The target was biphenyl 2,3-dioxygenase from Planctomycetota.

Target sequence: MNDFVPVAWLHDFGAGDRLSLVFDDRAVVVFRIGNDIYAVEDICSHDGQPLTDGPVFEGAVECPRHGARFDLKTGRPLCMPAIEPIKVYEVQVSGDQILLKVP

Starting nanobody, numbered sequentially along the chain: DVQLVESGGGLVQAGGSLRLSCAASGFTFSSYGMYWGRQAPGKGREWVSGINPDGSHTAYASSVKGRFTISRDNAKNTLYLQMNNLKPEDTALYYCARGSGRDSGGRIVVDLHWGQGTQVTVSS

Predicted starting complex, target first:
Amino acid sequence: MNDFVPVAWLHDFGAGDRLSLVFDDRAVVVFRIGNDIYAVEDICSHDGQPLTDGPVFEGAVECPRHGARFDLKTGRPLCMPAIEPIKVYEVQVSGDQILLKVP
Amino acid sequence: DVQLVESGGGLVQAGGSLRLSCAASGFTFSSYGMYWGRQAPGKGREWVSGINPDGSHTAYASSVKGRFTISRDNAKNTLYLQMNNLKPEDTALYYCARGSGRDSGGRIVVDLHWGQGTQVTVSS
């Protein structure tokens, strides 16, 4: 694997919570759903709206402006109006440390 | 002008110990989590251990847990890695790095600053 870098501590991060981060001028949102951690580009591919405040259900985040939904595992749009995927970042948890794989 | 300077590397026989130090300057050391990484020849950088700003929480890669201990002295702006029971596979260039901070809006800012590294070579 390439570089995994620490971005957050798991204990700062409750179930159902989300964290906004910036890496190398890229906006990223990290979601915790139960024991699963997902990291995606914090930009809706439809209109550029941040996804940070969007509702999450059934493994997807919804853009708060126009309701485009994106699968958190794959970044694929699940409904109109989005047609382009968002970037998904690989995440590891090691002990209490959340690590993000950087390109 | 963040600066991280590692020291304490060297040549050691398997089973031996070394203590690495990382002197930090150019930022408020006590406000940041810190971590150690390493890079063996022909491999990418591997995360080794991390410690939160006040030192109350630590984490370790499975390959080093039980053998390595991370610590910090915020009064001296210094990060440490005590390495015990060293193995040839621990041979690498070891780096310290500053972890994430937060901006005024509470967003995590991942702004990686890496030291030059200190070489650890473990002979069999």

All structures and outcomes described here were computed, and none was measured in an assay.

The first step changed the binder's histidine 57 to tyrosine in CDR2 and aspartate 111 to asparagine in CDR3. The predicted effect on binding was positive. His57 had rested against the target's His11, whereas Tyr57 reached Trp9 as well. Asp111 had lacked a steady partner, while Asn111 grazed the target's Asp25. The binder also gained contacts from Tyr35 to target Val5 and from Leu112 to target Asp24, whose backbone now hydrogen-bonded with that of binder Val110. Removing a negative charge may have let CDR3 settle beside these two aspartates, although neither change was tested alone. This variant became the template.

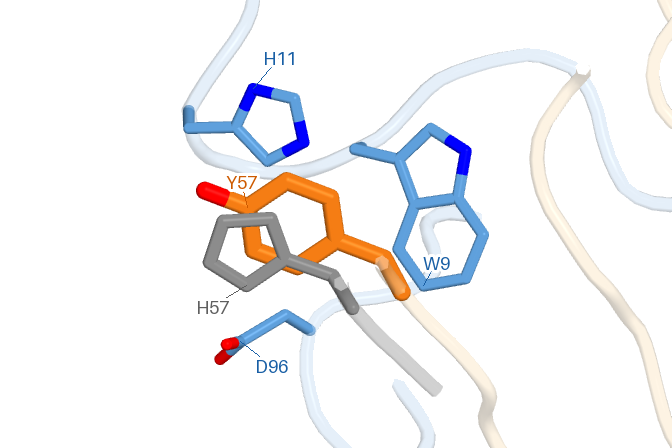
Histidine 57 to tyrosine beside the target's Trp9, His11 and Asp96, with the old side chain in gray, the new one in orange and target residues in blue. Throughout, dashed lines are the polar contacts of just the one model drawn; the text counts only contacts that most of the models share.

After the changes of asparagine 111 to phenylalanine and leucine 112 to phenylalanine in CDR3, the predicted affinity was far lower than the template's. Phe111 lost the light contact with target Asp25, and Phe112 kept target Val5 but lost Asp24. The backbone bond from binder Val110 to target Asp24 also disappeared, as did the contact from binder Tyr35 to target Val5. Two aromatic rings probably fitted poorly along this acidic edge, and the template was kept.

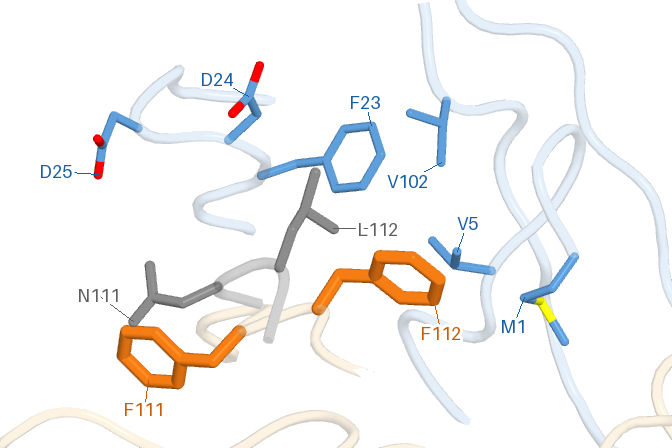
Asparagine 111 to phenylalanine and leucine 112 to phenylalanine near the target's Val5, Phe23, Asp24 and Asp25.

For the binder carrying isoleucine 108 to histidine and valine 109 to phenylalanine, both in CDR3, the modelled association was strongly disfavored relative to the template. Ile108 had lain against the target's Asp12 and Leu21 while pairing its backbone with Ser20 and Val22; Val109 had only brushed target Val22. The variant could not be placed reliably. A polar ring next to a bulky aromatic may have disturbed this strand-like pairing.

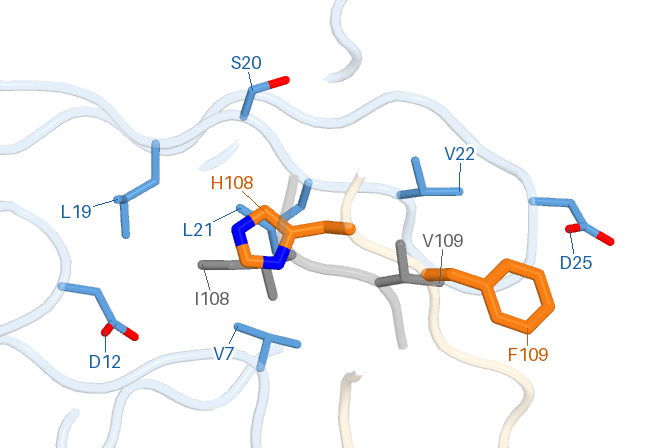
Isoleucine 108 to histidine and valine 109 to phenylalanine, laid onto the template's pose beside target Asp12, Ser20, Leu21 and Val22.

The variant with isoleucine 108 to leucine and leucine 112 to phenylalanine was predicted to leave the binder much less able to bind than the template. The original residues had held two separate patches of the target, Asp12 with Leu21 and Val5 with Asp24, and no dependable arrangement emerged for their replacements. Phe112 had now appeared in two unfavorable variants, which cast suspicion on the ring without isolating it.

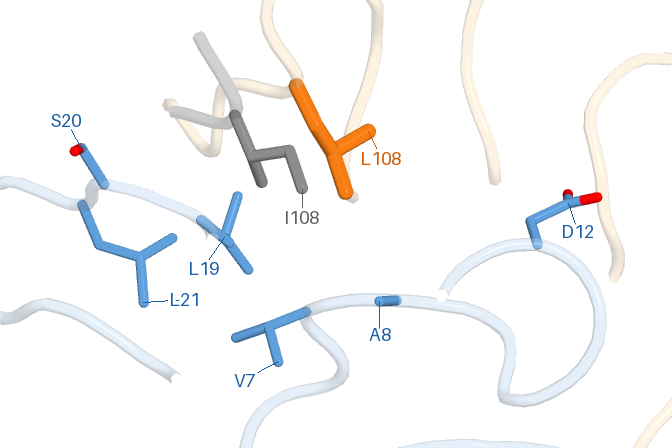
Isoleucine 108 to leucine among the target's Ala8, Asp12 and Leu21.

The next step changed serine 100 to arginine and arginine 107 to glutamine in CDR3, and the computed effect on binding was strongly negative. In the template, Ser100 had made only slight contact with target Val7, and Arg107 with target Ser20 and Val22. The variant's position was uncertain, and such light contacts did not explain so large a loss, though arginine may have needed more room than the serine site offered.

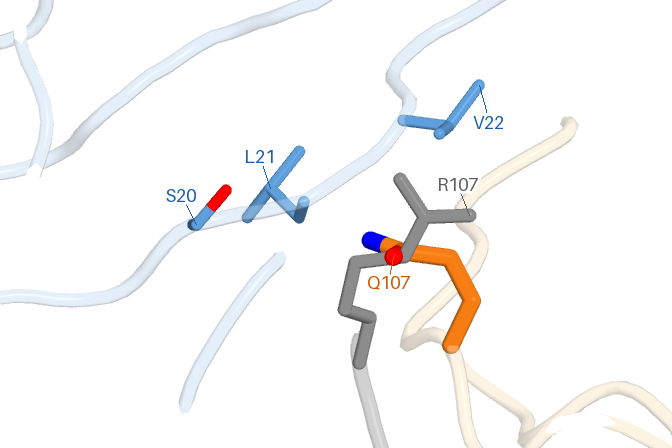
Arginine 107 to glutamine beside the target's Ser20, Leu21 and Val22.

After isoleucine 51 to valine and asparagine 52 to isoleucine in CDR2, the expected affinity was far below the template's. Locally little differed, since binder residue 51 still skimmed the target's Trp9 and residue 52 still pressed against it. The binder as a whole shifted, however, and its Tyr35 lost target Val5. A branched hydrophobic side chain might seem a good partner for tryptophan, but its shape may have forced a poorer approach.

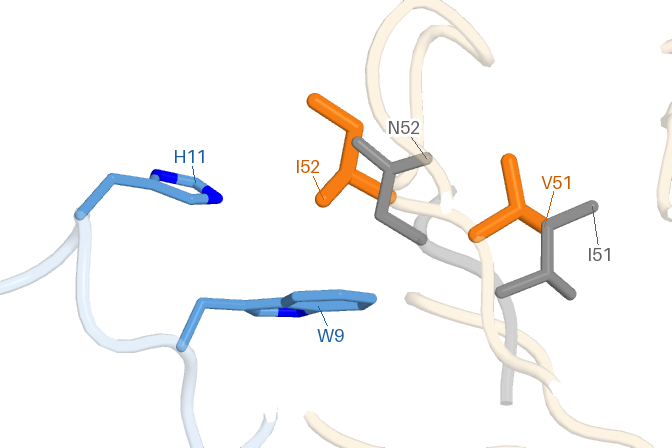
Isoleucine 51 to valine and asparagine 52 to isoleucine near the target's Trp9 and His11.

For the binder carrying isoleucine 51 to phenylalanine and valine 109 to threonine, association was predicted to be disfavored relative to the template. Both positions kept their marginal contacts, with target Trp9 and Val22 respectively. Binder Arg107 gained a hydrogen bond to target Ser20, while binder Tyr35 again lost target Val5. The cost was therefore probably indirect, perhaps arising from how the loops accommodated the new side chains.

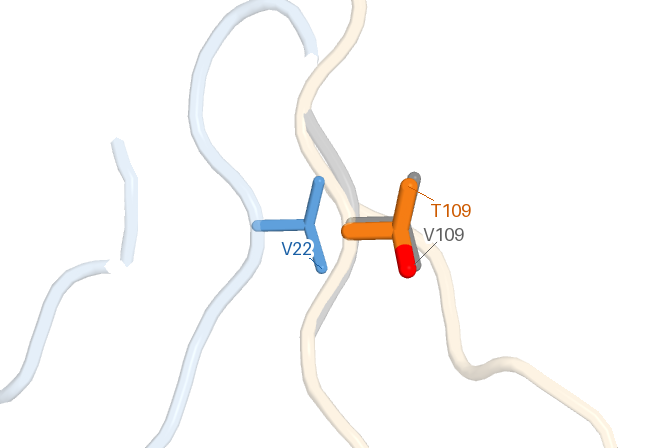
Valine 109 to threonine beside the target's Val22.

The variant combining arginine 107 to serine with leucine 112 to tyrosine was expected to be far less able to bind than the template. No trustworthy pose was obtained. Arg107 had been peripheral, whereas Leu112 had sat against the target's Val5 and Asp24, so the result was consistent with a poor fit for aromatic rings at binder position 112.

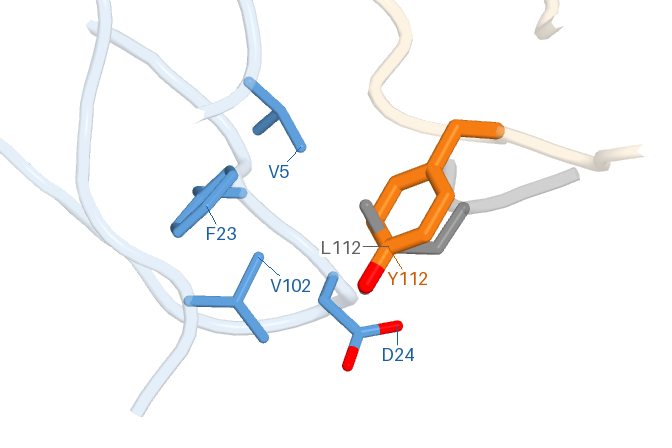
Leucine 112 to tyrosine, laid onto the template's pose near target Val5, Phe23, Asp24 and Val102.

The modelled effect of tyrosine 35 to aspartate in CDR1, together with serine 100 to lysine in CDR3, was strongly negative. Tyr35 had covered the target's Val5 and Pro6, with Ser100 lying near target Val7. The new contacts could not be established, but both changes put charges at a largely nonpolar stretch, where shedding their bound water would probably have been costly.

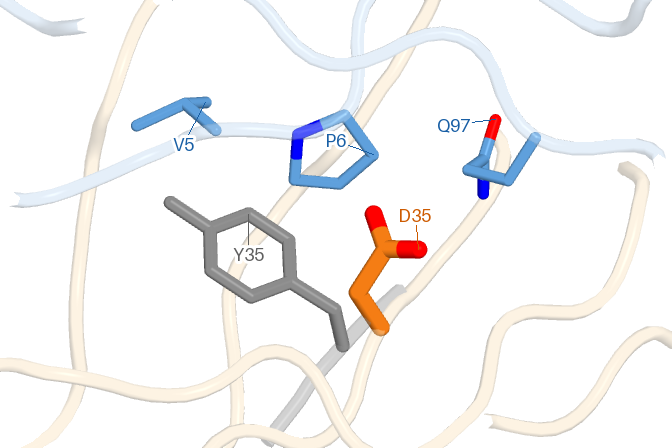
Tyrosine 35 to aspartate beside the target's Val5, Pro6 and Gln97.

After isoleucine 51 to methionine and isoleucine 108 to tyrosine, the binder's computed affinity was far lower than the template's. The complex had no well-defined geometry. Ile51 had scarcely met target Trp9, so the likelier cause lay at binder position 108, where a large ring may have crowded target Asp12 and Leu21 and strained the adjoining backbone bonds.

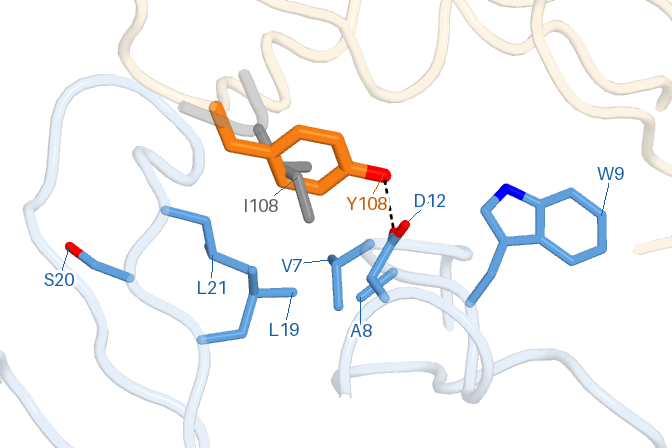
Isoleucine 108 to tyrosine among the target's Val7, Ala8, Asp12 and Leu21.

For the binder carrying asparagine 52 to isoleucine and arginine 107 to asparagine, the predicted association was heavily disfavored relative to the template. Asn52 had leaned on the target's Trp9, and Arg107 had grazed its Ser20 and Val22; their replacements could not be located with confidence. This second loss involving Ile52 suggested a preference for asparagine there, although a partner change was present each time.

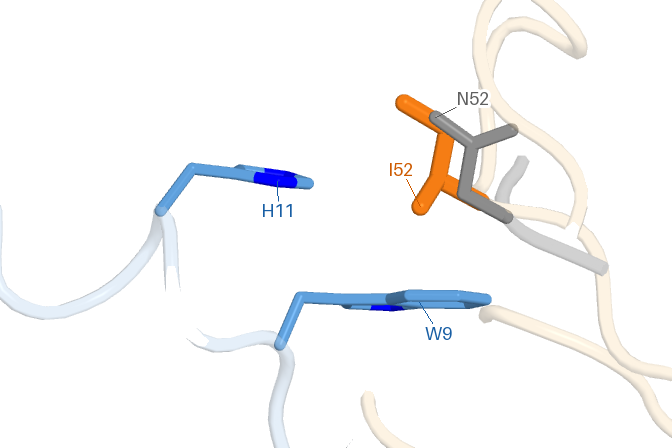
Asparagine 52 to isoleucine beside the target's Trp9 and His11.

The variant with tyrosine 35 to lysine and asparagine 52 to leucine was predicted to leave the binder much less able to engage the target. It altered both the ring over target Val5 and Pro6 and the amide against target Trp9, and yielded no reliable binding mode. Charges of both signs had now accompanied large losses at binder position 35, as might be expected if its aromatic surface mattered.

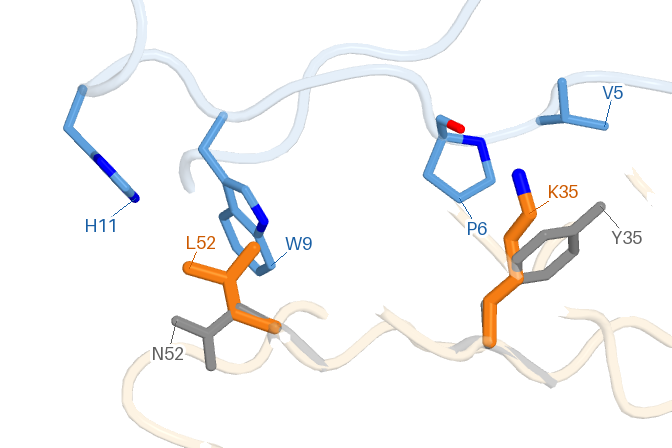
Tyrosine 35 to lysine and asparagine 52 to leucine, laid onto the template's pose near target Val5, Pro6, Trp9 and His11.

In CDR3, arginine 107 to valine with valine 110 to methionine had a strongly negative predicted effect on binding. Val110 had nestled against the target's Val7 and Phe23 while forming backbone hydrogen bonds with its Val22 and Asp24. The variant's placement was unresolved. Valine is short and favors extended strands, so the longer, flexible methionine may have compromised both packing and pairing.

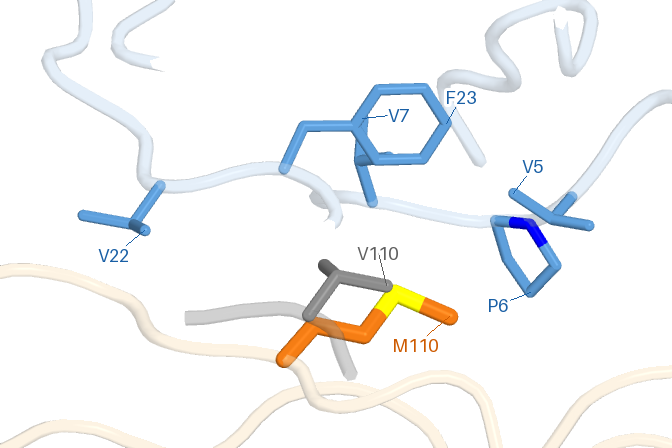
Valine 110 to methionine, laid onto the template's pose beside target Val7, Val22 and Phe23.

After isoleucine 108 to leucine and leucine 112 to asparagine, the modelled affinity fell far below the template's. The binder moved, and neither new residue held a steady contact. Its Tyr35, Arg102 and Val110 also lost, respectively, the contact with target Val5, a salt bridge to target Asp12 and the contact with target Phe23. Replacing leucine with a polar amide may have released a hydrophobic anchor and loosened the whole loop.

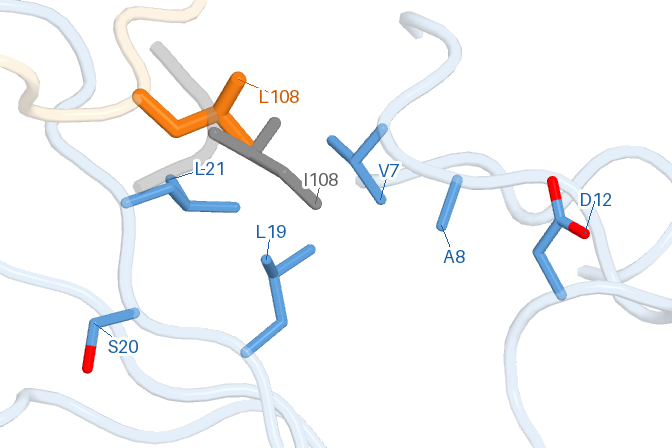
Isoleucine 108 to leucine near the target's Val7, Asp12 and Leu21.

For the binder carrying isoleucine 108 to arginine and leucine 112 to tryptophan, the computed association was strongly disfavored relative to the template. Arginine might in principle have paired with the target's Asp12, which Ile108 had touched, but no credible pose resulted. Both replacements were much larger than the aliphatic originals and may have overfilled the sites beside target Leu21 and Val5.

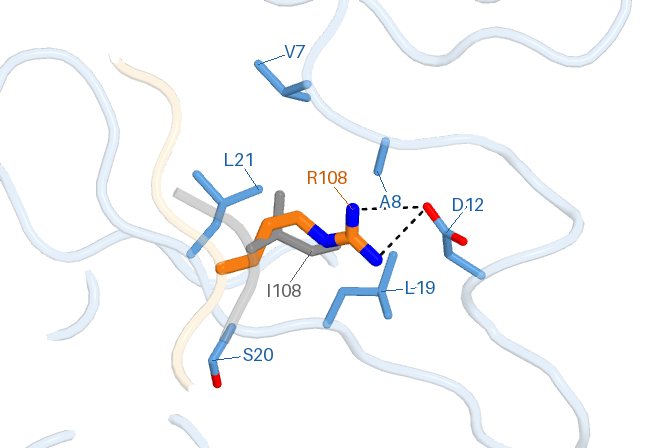
Isoleucine 108 to arginine among the target's Asp12, Leu19, Ser20 and Leu21.

The variant with tyrosine 57 to histidine and isoleucine 108 to leucine was predicted to leave the binder better able to bind than the template. His57 kept both target contacts, Trp9 and His11, so tyrosine was not required for either. Leu108 preserved the packing against target Asp12 and Leu21 and the backbone bonds to Ser20 and Val22, and it also reached target Ala8. Binder Ser100 regained a hydrogen bond to the backbone of target Val7, present in the starting design. Leucine branches farther from the backbone than isoleucine and may have filled the site better, though the two changes were not separated. The earlier losses with Leu108 thus probably owed more to the accompanying changes at position 112. This variant became the template.

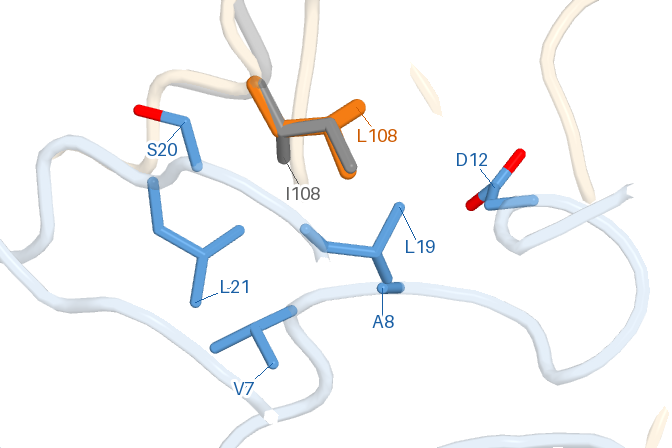
Isoleucine 108 to leucine beside the target's Ala8, Asp12, Ser20 and Leu21.

That template was the best design overall. It differed from the start only by isoleucine 108 to leucine and aspartate 111 to asparagine, and was predicted to bind far better, with moderate confidence in the modelled interface.

Final sequence: DVQLVESGGGLVQAGGSLRLSCAASGFTFSSYGMYWGRQAPGKGREWVSGINPDGSHTAYASSVKGRFTISRDNAKNTLYLQMNNLKPEDTALYYCARGSGRDSGGRLVVNLHWGQGTQVTVSS

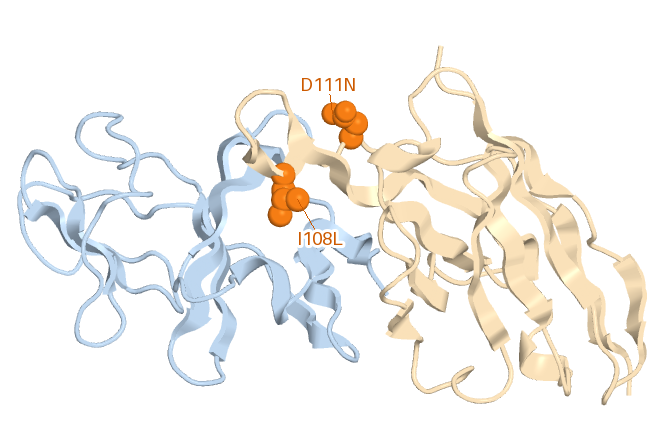
The whole final complex, with the target in pale blue, the binder in pale orange and the side chains that differ from the start as orange spheres.

Taken together, the predictions favored a CDR3 that paired its backbone with the target's Ser20, Val22 and Asp24 and presented aliphatic side chains at alternating positions. These were Leu108 against target Ala8, Asp12 and Leu21, the compact Val110 against target Val7 and Phe23, and Leu112 against target Val5 and Asp24. Neutral Asn111 appeared to suit the neighboring acidic edge, while the small Ser100 bonded to the backbone of target Val7. Outside this loop, the favored binder kept aromatic Tyr35 over target Val5 and Pro6, and gathered Asn52, His57 and Ala59 around target Trp9. Its Trp47, against target Pro6, Ser94, Gln97 and Leu99, and its salt bridges from Arg45 to target Asp3 and from Arg102 to target Asp12, involved residues that were never varied. The predictions disfavored binders with rings or arginine at 108, rings or asparagine at 112, methionine at 110, charges at 35, long basic side chains at 100, or branched hydrophobic ones at 52. Because every change was made as one of a pair, each of these preferences remained an inference.